The target was a bacterial nucleotidyltransferase domain.

Target sequence: MKATKYHLISKIQWGDSDMRVGKSKKANATCIRRSEASLDHAIRKIKESGIAPYVSGLYLYGSCARKEQDFNSDVDLLLELSPDFNTKRYRDVVILLKGSVSPSALELPDVDLKVVIGDSWKNNNMLYYKNIKMEGINVWEIH

Starting binder sequence: MTLEELKMAKKKTGDQIESDKSQLAQISDKKSSAYVETLVNLIRKQEKYSELIAAIEKKEAQQ

All structures were computed, and every effect on binding reported here is a prediction drawn from those models rather than a measurement.

## Variant 1: E5W

The E5W substitution was predicted to destabilize the complex with the target. Glu5, in the binder's first helix, had packed against target Phe71. Trp5 retained that contact and also reached target Glu107. The contacts alone did not explain the decline, although the bulky indole may have fitted less comfortably than the flexible, charged glutamate. The starting design remained the parent sequence.

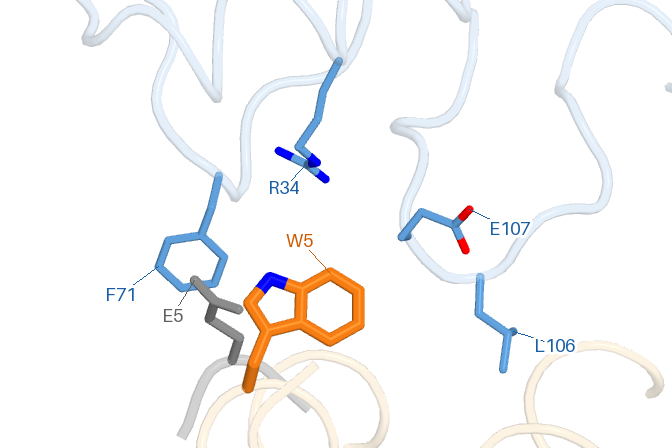
E5W beside target Arg34, Phe71, Leu106 and Glu107, with the old side chain in gray, the new one in orange and target residues in blue. Each close-up shows one of several predicted models, with close polar atoms joined by dashes; the text goes by what most predictions agree on, which may be fewer bonds.

## Variant 2: K12N

The K12N substitution sharply reduced predicted affinity for the target. From the first helix, binder Lys12 had rested against target Asn72, donated a hydrogen bond to its backbone and formed a salt bridge with target Asp74. The variant could not be placed reliably on the target. Asparagine is shorter and uncharged, so this target loop probably required the reach and positive charge of lysine. Lys12 was retained.

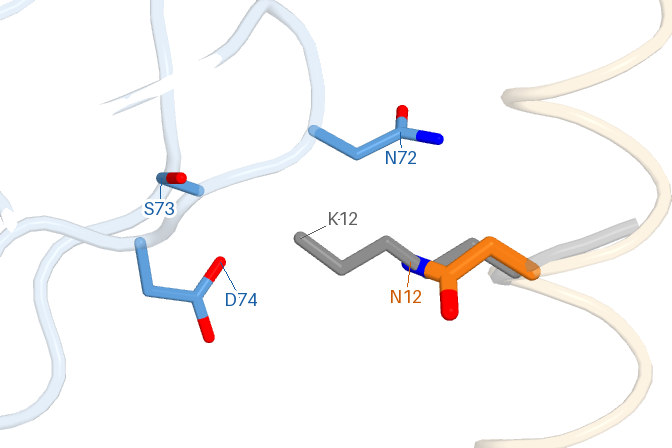
K12N near target Asn72, Ser73 and Asp74, with the variant superimposed on the parent pose.

## Variant 3: S33L

After S33L, the binder was expected to bind much more loosely. Ser33, at the start of the binder's second helix, had formed a hydrogen bond with target Arg91. Leu33 replaced this with packing against target Arg91 and Ile95. Nearby, the backbone of binder Ser32 lost its hydrogen bond to Arg91, and binder Glu37 lost contact with Ile95. A larger, nonpolar side chain apparently could not make up for the hydroxyl, and the substitution was discarded.

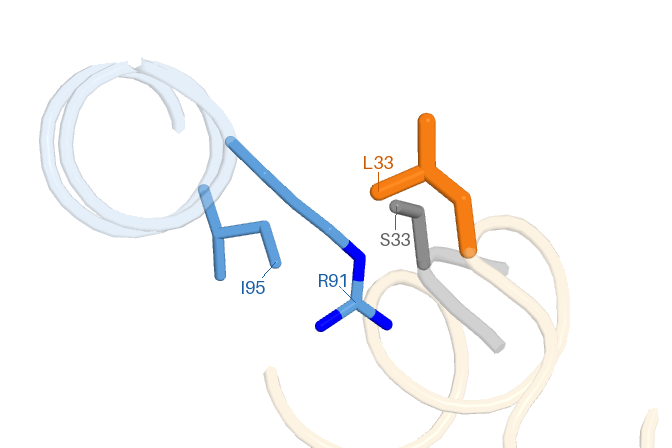
S33L with target Arg91 and Ile95.

## Variant 4: E5L, V40L and K48E

The sequence containing E5L, V40L and K48E was predicted to bind the target far more loosely. In the parent sequence, Glu5 lay against target Phe71, Val40 in the second helix only grazed target Ile95, and Lys48 packed against target Leu106 while pairing with target Asp110. No dependable binding arrangement emerged for the variant. Reversing the charge opposite Asp110 was a plausible cause, but its effect could not be separated from those of the two leucines. None of the substitutions was kept.

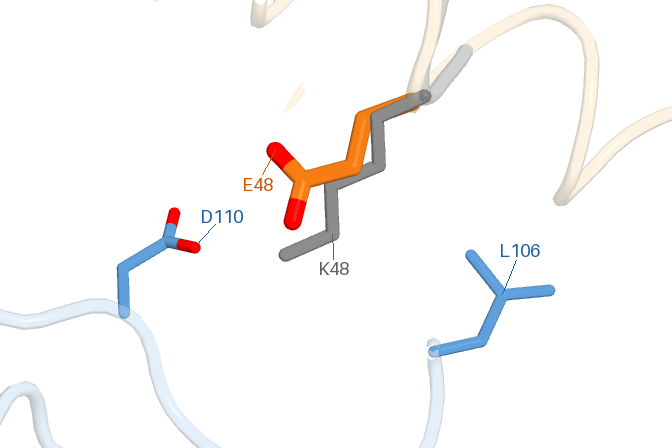
K48E near target Leu106 and Asp110, with the variant overlaid on the parent pose.

## Variant 5: A9V, S33T and E47A

Introduced together into the parent sequence, A9V, S33T and E47A tightened modeled binding. In the first helix, Ala9 had made only marginal contact with target Phe71 and Asn72, whereas Val9 packed against Phe71. Thr33 preserved the hydrogen bond to target Arg91 and added contact with target Ile95, consistent with threonine offering both a hydroxyl and a methyl group. Neither Glu47 nor Ala47, in the second helix, engaged the target consistently. Binder Arg44 also gained contact with target Gly99.

Modest additions of nonpolar surface that spared the hydrogen bond may have accounted for the gain, although no single substitution could be credited. This variant became the parent sequence.

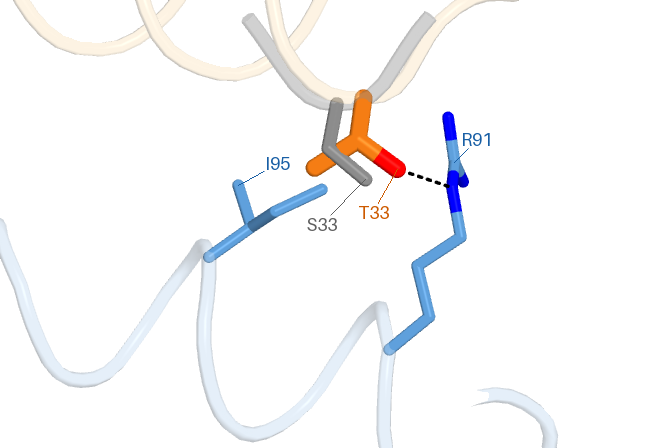
S33T with target Arg91 and Ile95.

## Variant 6: E37D

The E37D variant was a weaker predicted binder than the parent sequence. Glu37, in the second helix, had packed against target Ile95 and Lys98 and formed a salt bridge with the latter. Asp37, shorter by one methylene, kept only the salt bridge. Binder Thr33 also lost contact with Ile95, while binder Val36 gained contact with target Arg91. The position thus appeared to benefit from the length of glutamate as well as its charge, and Glu37 was retained.

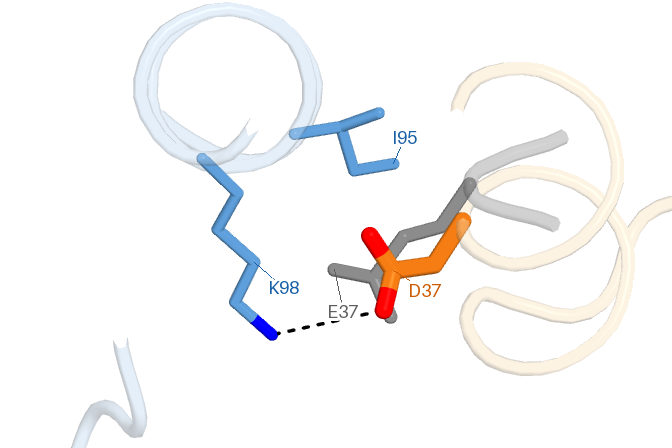
E37D with target Ile95 and Lys98.

## Variant 7: V36L

The V36L substitution stabilized the modeled complex. Both valine and leucine at this second-helix position packed against target Ile95. Elsewhere, binder Arg44 gained contact with target Ser102, and the backbone hydrogen bond from binder Ser32 to target Arg91 was lost. These changes offered no clear explanation, but leucine may have filled the space beside Ile95 better, and it generally suits a helix better than β-branched valine. The variant became the parent sequence.

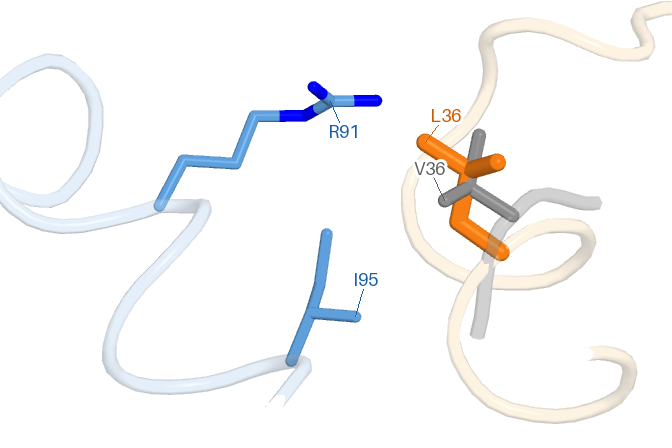
V36L with target Arg91 and Ile95.

## Variant 8: E5F, E37F and R44T

The combination of E5F, E37F and R44T greatly reduced predicted affinity. Binder Glu5 had contacted target Phe71, and Glu37 had packed against target Ile95 and Lys98 while pairing with the lysine. Arg44, in the second helix, had touched target Ser102 and formed a salt bridge with target Asp110. The models did not settle on a credible pose for the variant. Removing the charged partners of both Lys98 and Asp110 probably contributed, although the individual effects were unresolved. The parent sequence was retained.

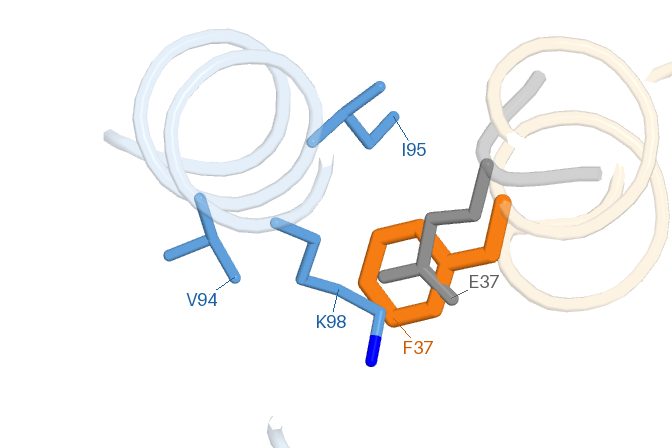
E37F near target Val94, Ile95 and Lys98.

## Variant 9: E51D

After E51D, the binder was expected to bind about as before. Asp51, in the second helix, packed against target Leu106 just as Glu51 had, although binder Lys48 lost its own contact with that leucine. Neither acid formed a salt bridge with the target, which may explain why shortening the side chain mattered so little. The substitution was not carried forward.

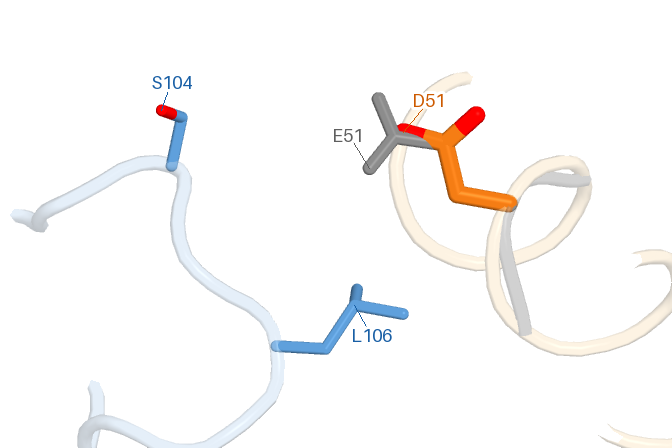
E51D with target Ser104 and Leu106.

## Variant 10: K31G

The sequence containing K31G bound the target with essentially unchanged tightness in the models. Lys31, in the loop between the binder's helices, formed a hydrogen bond to target Arg91 through its backbone. Gly31 made the same bond, suggesting that the lysine side chain contributed little. The parent sequence kept Lys31.

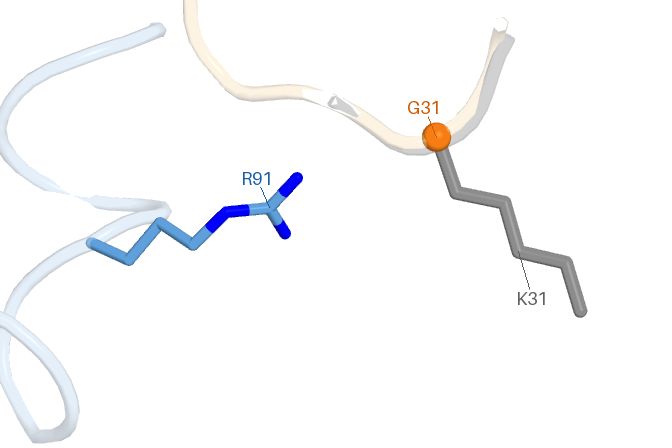
K31G with target Arg91.

## Variant 11: Q62A

Engineered into the parent sequence, Q62A preserved predicted binding. Position 62 lay at the C-terminal end of the second helix, where neither glutamine nor alanine made lasting contact with the target. Binder Lys48 again lost its packing against target Leu106, with no evident cost. The substitution was not adopted.

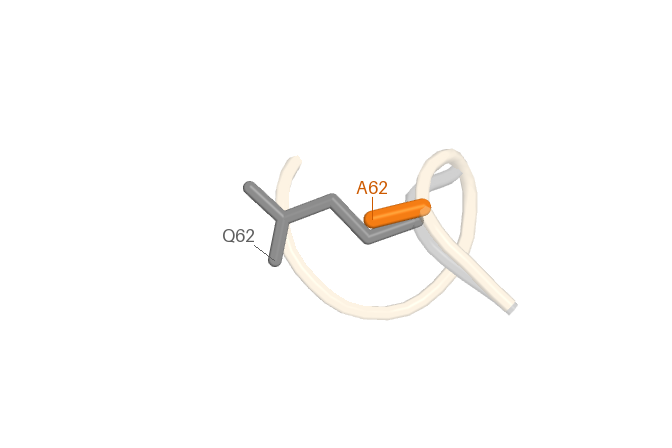
Q62A, with no target residue close enough to be shown.

## Variant 12: L52A

The L52A variant was predicted to be a stronger binder than the parent sequence. Leu52, in the second helix, had packed against target Leu106, whereas Ala52 scarcely reached it. Salt bridges appeared elsewhere, between binder Glu5 and target Arg34 and between binder Lys45 and target Asp110. The smaller side chain may have allowed the helices to settle into a position better suited to these charge pairs, outweighing the lost hydrophobic contact. This variant became the parent sequence.

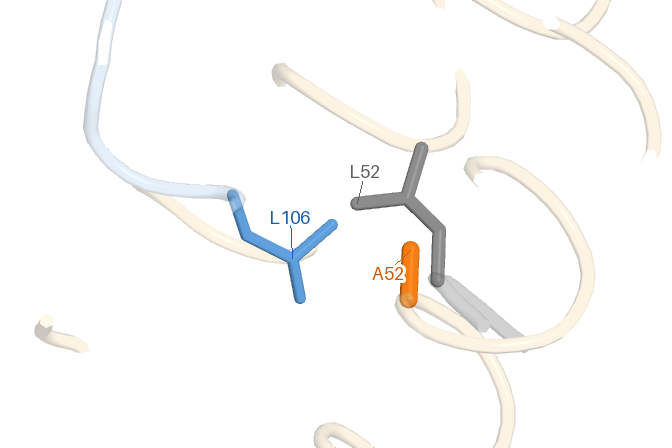
L52A with target Leu106.

## Variant 13: A55I

The A55I substitution left the predicted stability of the complex about the same. Ala55, a turn further along the second helix, lay at the very edge of contact with target Leu106, and the larger Ile55 made no firmer contact. The salt bridge between binder Lys45 and target Asp110 disappeared, which suggested that this pair was not essential by itself. Ala55 was retained.

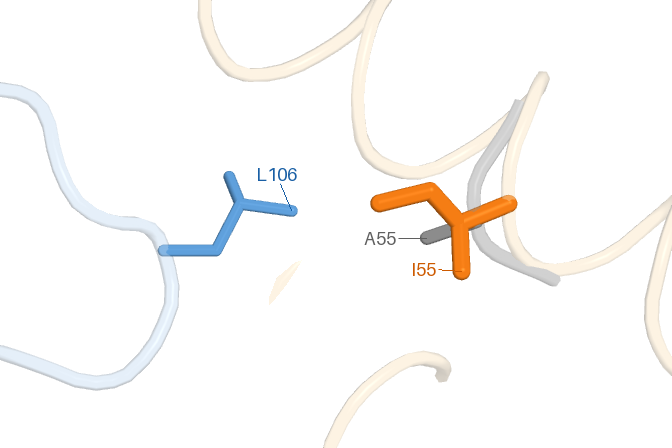
A55I with target Leu106.

## Variant 14: Q26G

The Q26G substitution was neutral with respect to predicted affinity. Neither Gln26 nor Gly26, late in the binder's first helix, interacted persistently with the target. Glycine tends to weaken helices, but any such cost was not apparent here. The parent sequence was unchanged.

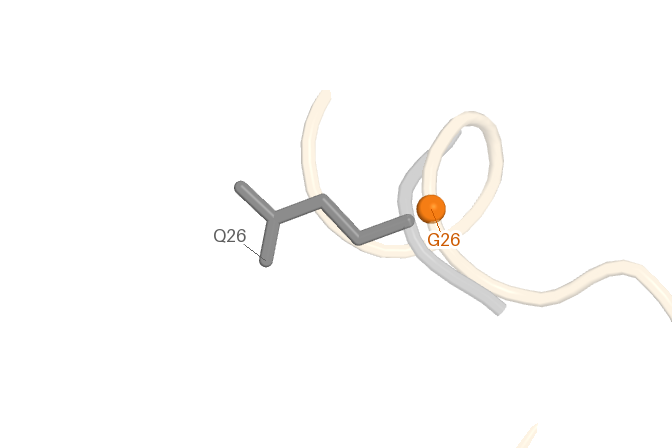
Q26G, with no target residue within the range of the view.

## Variant 15: K31G

When K31G was tested in the parent sequence that now carried Ala52, the binder was expected to bind much as before. The backbone of this loop residue again held its hydrogen bond to target Arg91, with either lysine or glycine present. This supported the inference that the side chain was dispensable, but the substitution was not kept.

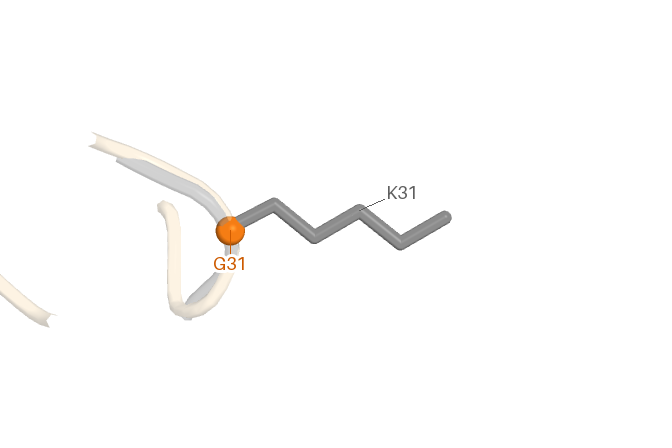
K31G in the binder loop, with no target residue drawn.

## Variant 16: T2S, S19G and K30R

The sequence containing T2S, S19G and K30R was predicted to bind about as tightly as the parent sequence. The substitutions fell in the binder's N-terminal segment, first helix and connecting loop, respectively. None of these positions maintained contact with the target before or after the change, in keeping with the neutral result. None was carried forward.

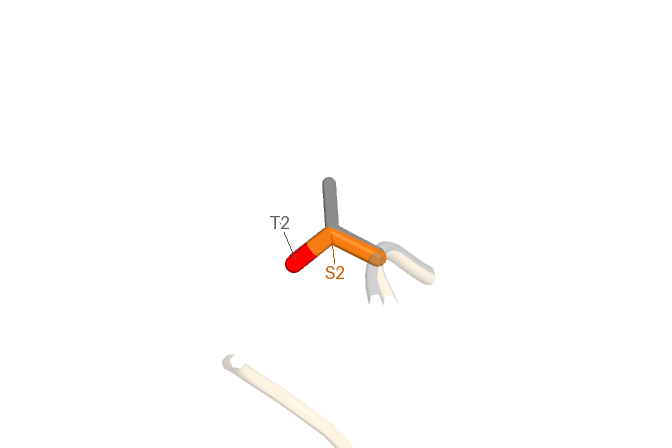
T2S, with no target residue near enough to appear.

## Variant 17: E51D

Introduced into the Ala52-containing parent sequence, E51D preserved modeled binding. Asp51 again packed against target Leu106 in place of Glu51, and this time no neighboring contact was lost. Either acid appeared adequate beside this target loop, and Glu51 was retained.

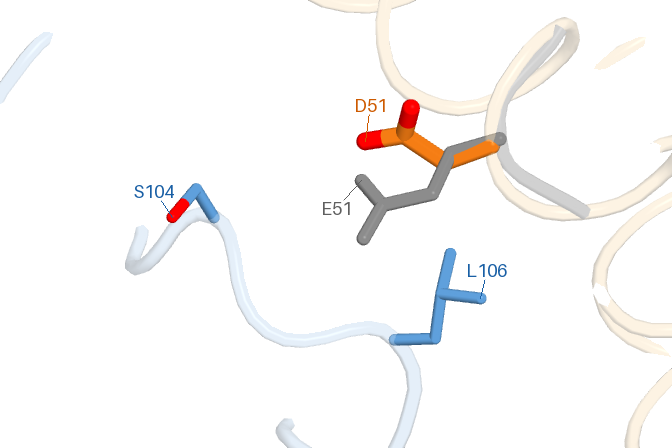
E51D beside target Ser104 and Leu106.

## Variant 18: K31Y, L36P and E37R

The variant carrying K31Y, L36P and E37R was a weaker predicted binder than the parent sequence. Tyr31 kept the backbone hydrogen bond to target Arg91, and Pro36 still packed against target Ile95. Arg37 remained against target Lys98 but no longer contacted Ile95, and it replaced the salt bridge with a close approach of positive charges. Binder Thr33 exchanged its hydrogen bond to Arg91 for simple packing, and binder Glu5 lost its salt bridge with target Arg34.

Charge repulsion and distortion of the second helix by proline were both plausible causes, but they were not tested separately. The variant was discarded.

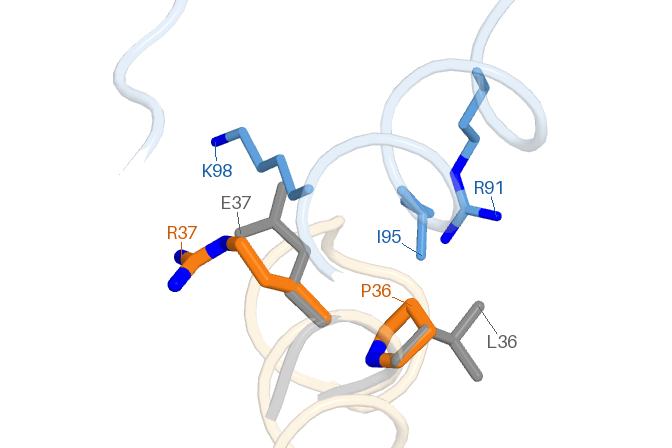
E37R and L36P with target Arg91, Ile95 and Lys98.

## Variant 19: K45N, K48I and E51I

Together, K45N, K48I and E51I were predicted to destabilize the complex severely. In the parent sequence, Lys45 and Lys48 had paired with target Asp110, while Lys48 and Glu51 packed against target Leu106. The variant adopted a different pose. Asn45 had no stable partner, Ile48 lay against target Ile95, Lys98 and Gly99, and Ile51 contacted target Asp92 and Ile95.

Losing the charges that faced Asp110 may have released the second helix and allowed the new hydrophobic side chains to settle around Ile95, though no single substitution could be held responsible. The parent sequence was retained.

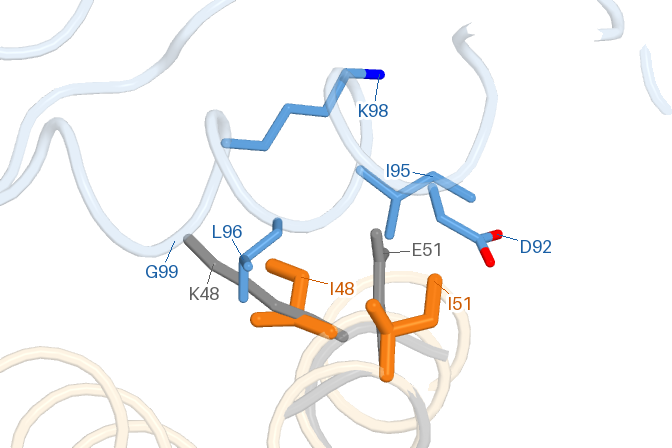
K48I and E51I with target Asp92, Ile95, Leu96, Lys98 and Gly99, with the parent binder superimposed on the variant's pose.

## Final design and target preferences

The best design was variant 12, which carried A9V, S33T, V36L, E47A and L52A. It was predicted to bind far better than the starting design, and its interface was modeled with confidence.

Final binder sequence: MTLEELKMVKKKTGDQIESDKSQLAQISDKKSTAYLETLVNLIRKQAKYSEAIAAIEKKEAQQ

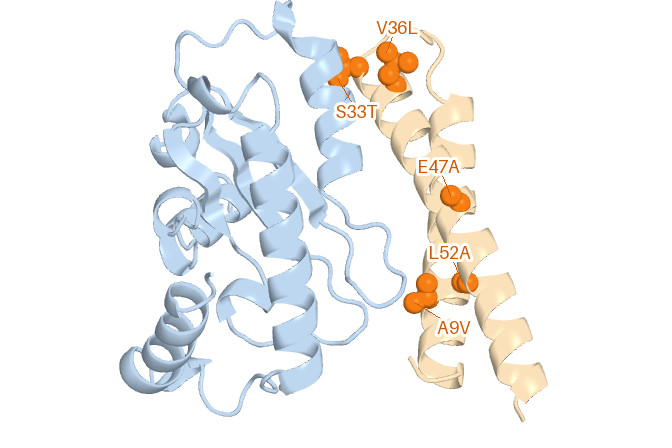
The final complex, with the target in pale blue, the binder in pale orange and side chains that differ from the starting design as orange spheres.

At the binder's N-terminal end, the predictions favored a cluster of Met1, Glu5, Met8 and Val9 around target Phe71, with Met1 also touching target Leu106 and Glu107. Glutamate at position 5 could pair with target Arg34 and fared better than tryptophan. A long, positively charged side chain was favored at position 12, where lysine engaged target Asp74 and the backbone of Asn72.

Along the target helix bearing Arg91, Ile95 and Lys98, the models favored a small hydroxyl-bearing residue at binder position 33 to bond with Arg91, leucine at 36 to cover Ile95, and glutamate at 37 to both pack and pair with Lys98. Position 31 contributed through its backbone and tolerated glycine. Further along the binder, the preferred arrangement placed Arg44, Lys45 and Lys48 around target Asp110, either acid at position 51 against target Leu106, and alanine rather than leucine at 52.

The predictions argued against asparagine at position 12, leucine at 33 and aspartate at 37. They also disfavored combinations that removed or reversed the charges facing target Lys98 or Asp110, including one that placed proline at position 36. Extra hydrophobic bulk was not reliably rewarded, and the modeled gains came from modest adjustments that left the main charge pairs intact.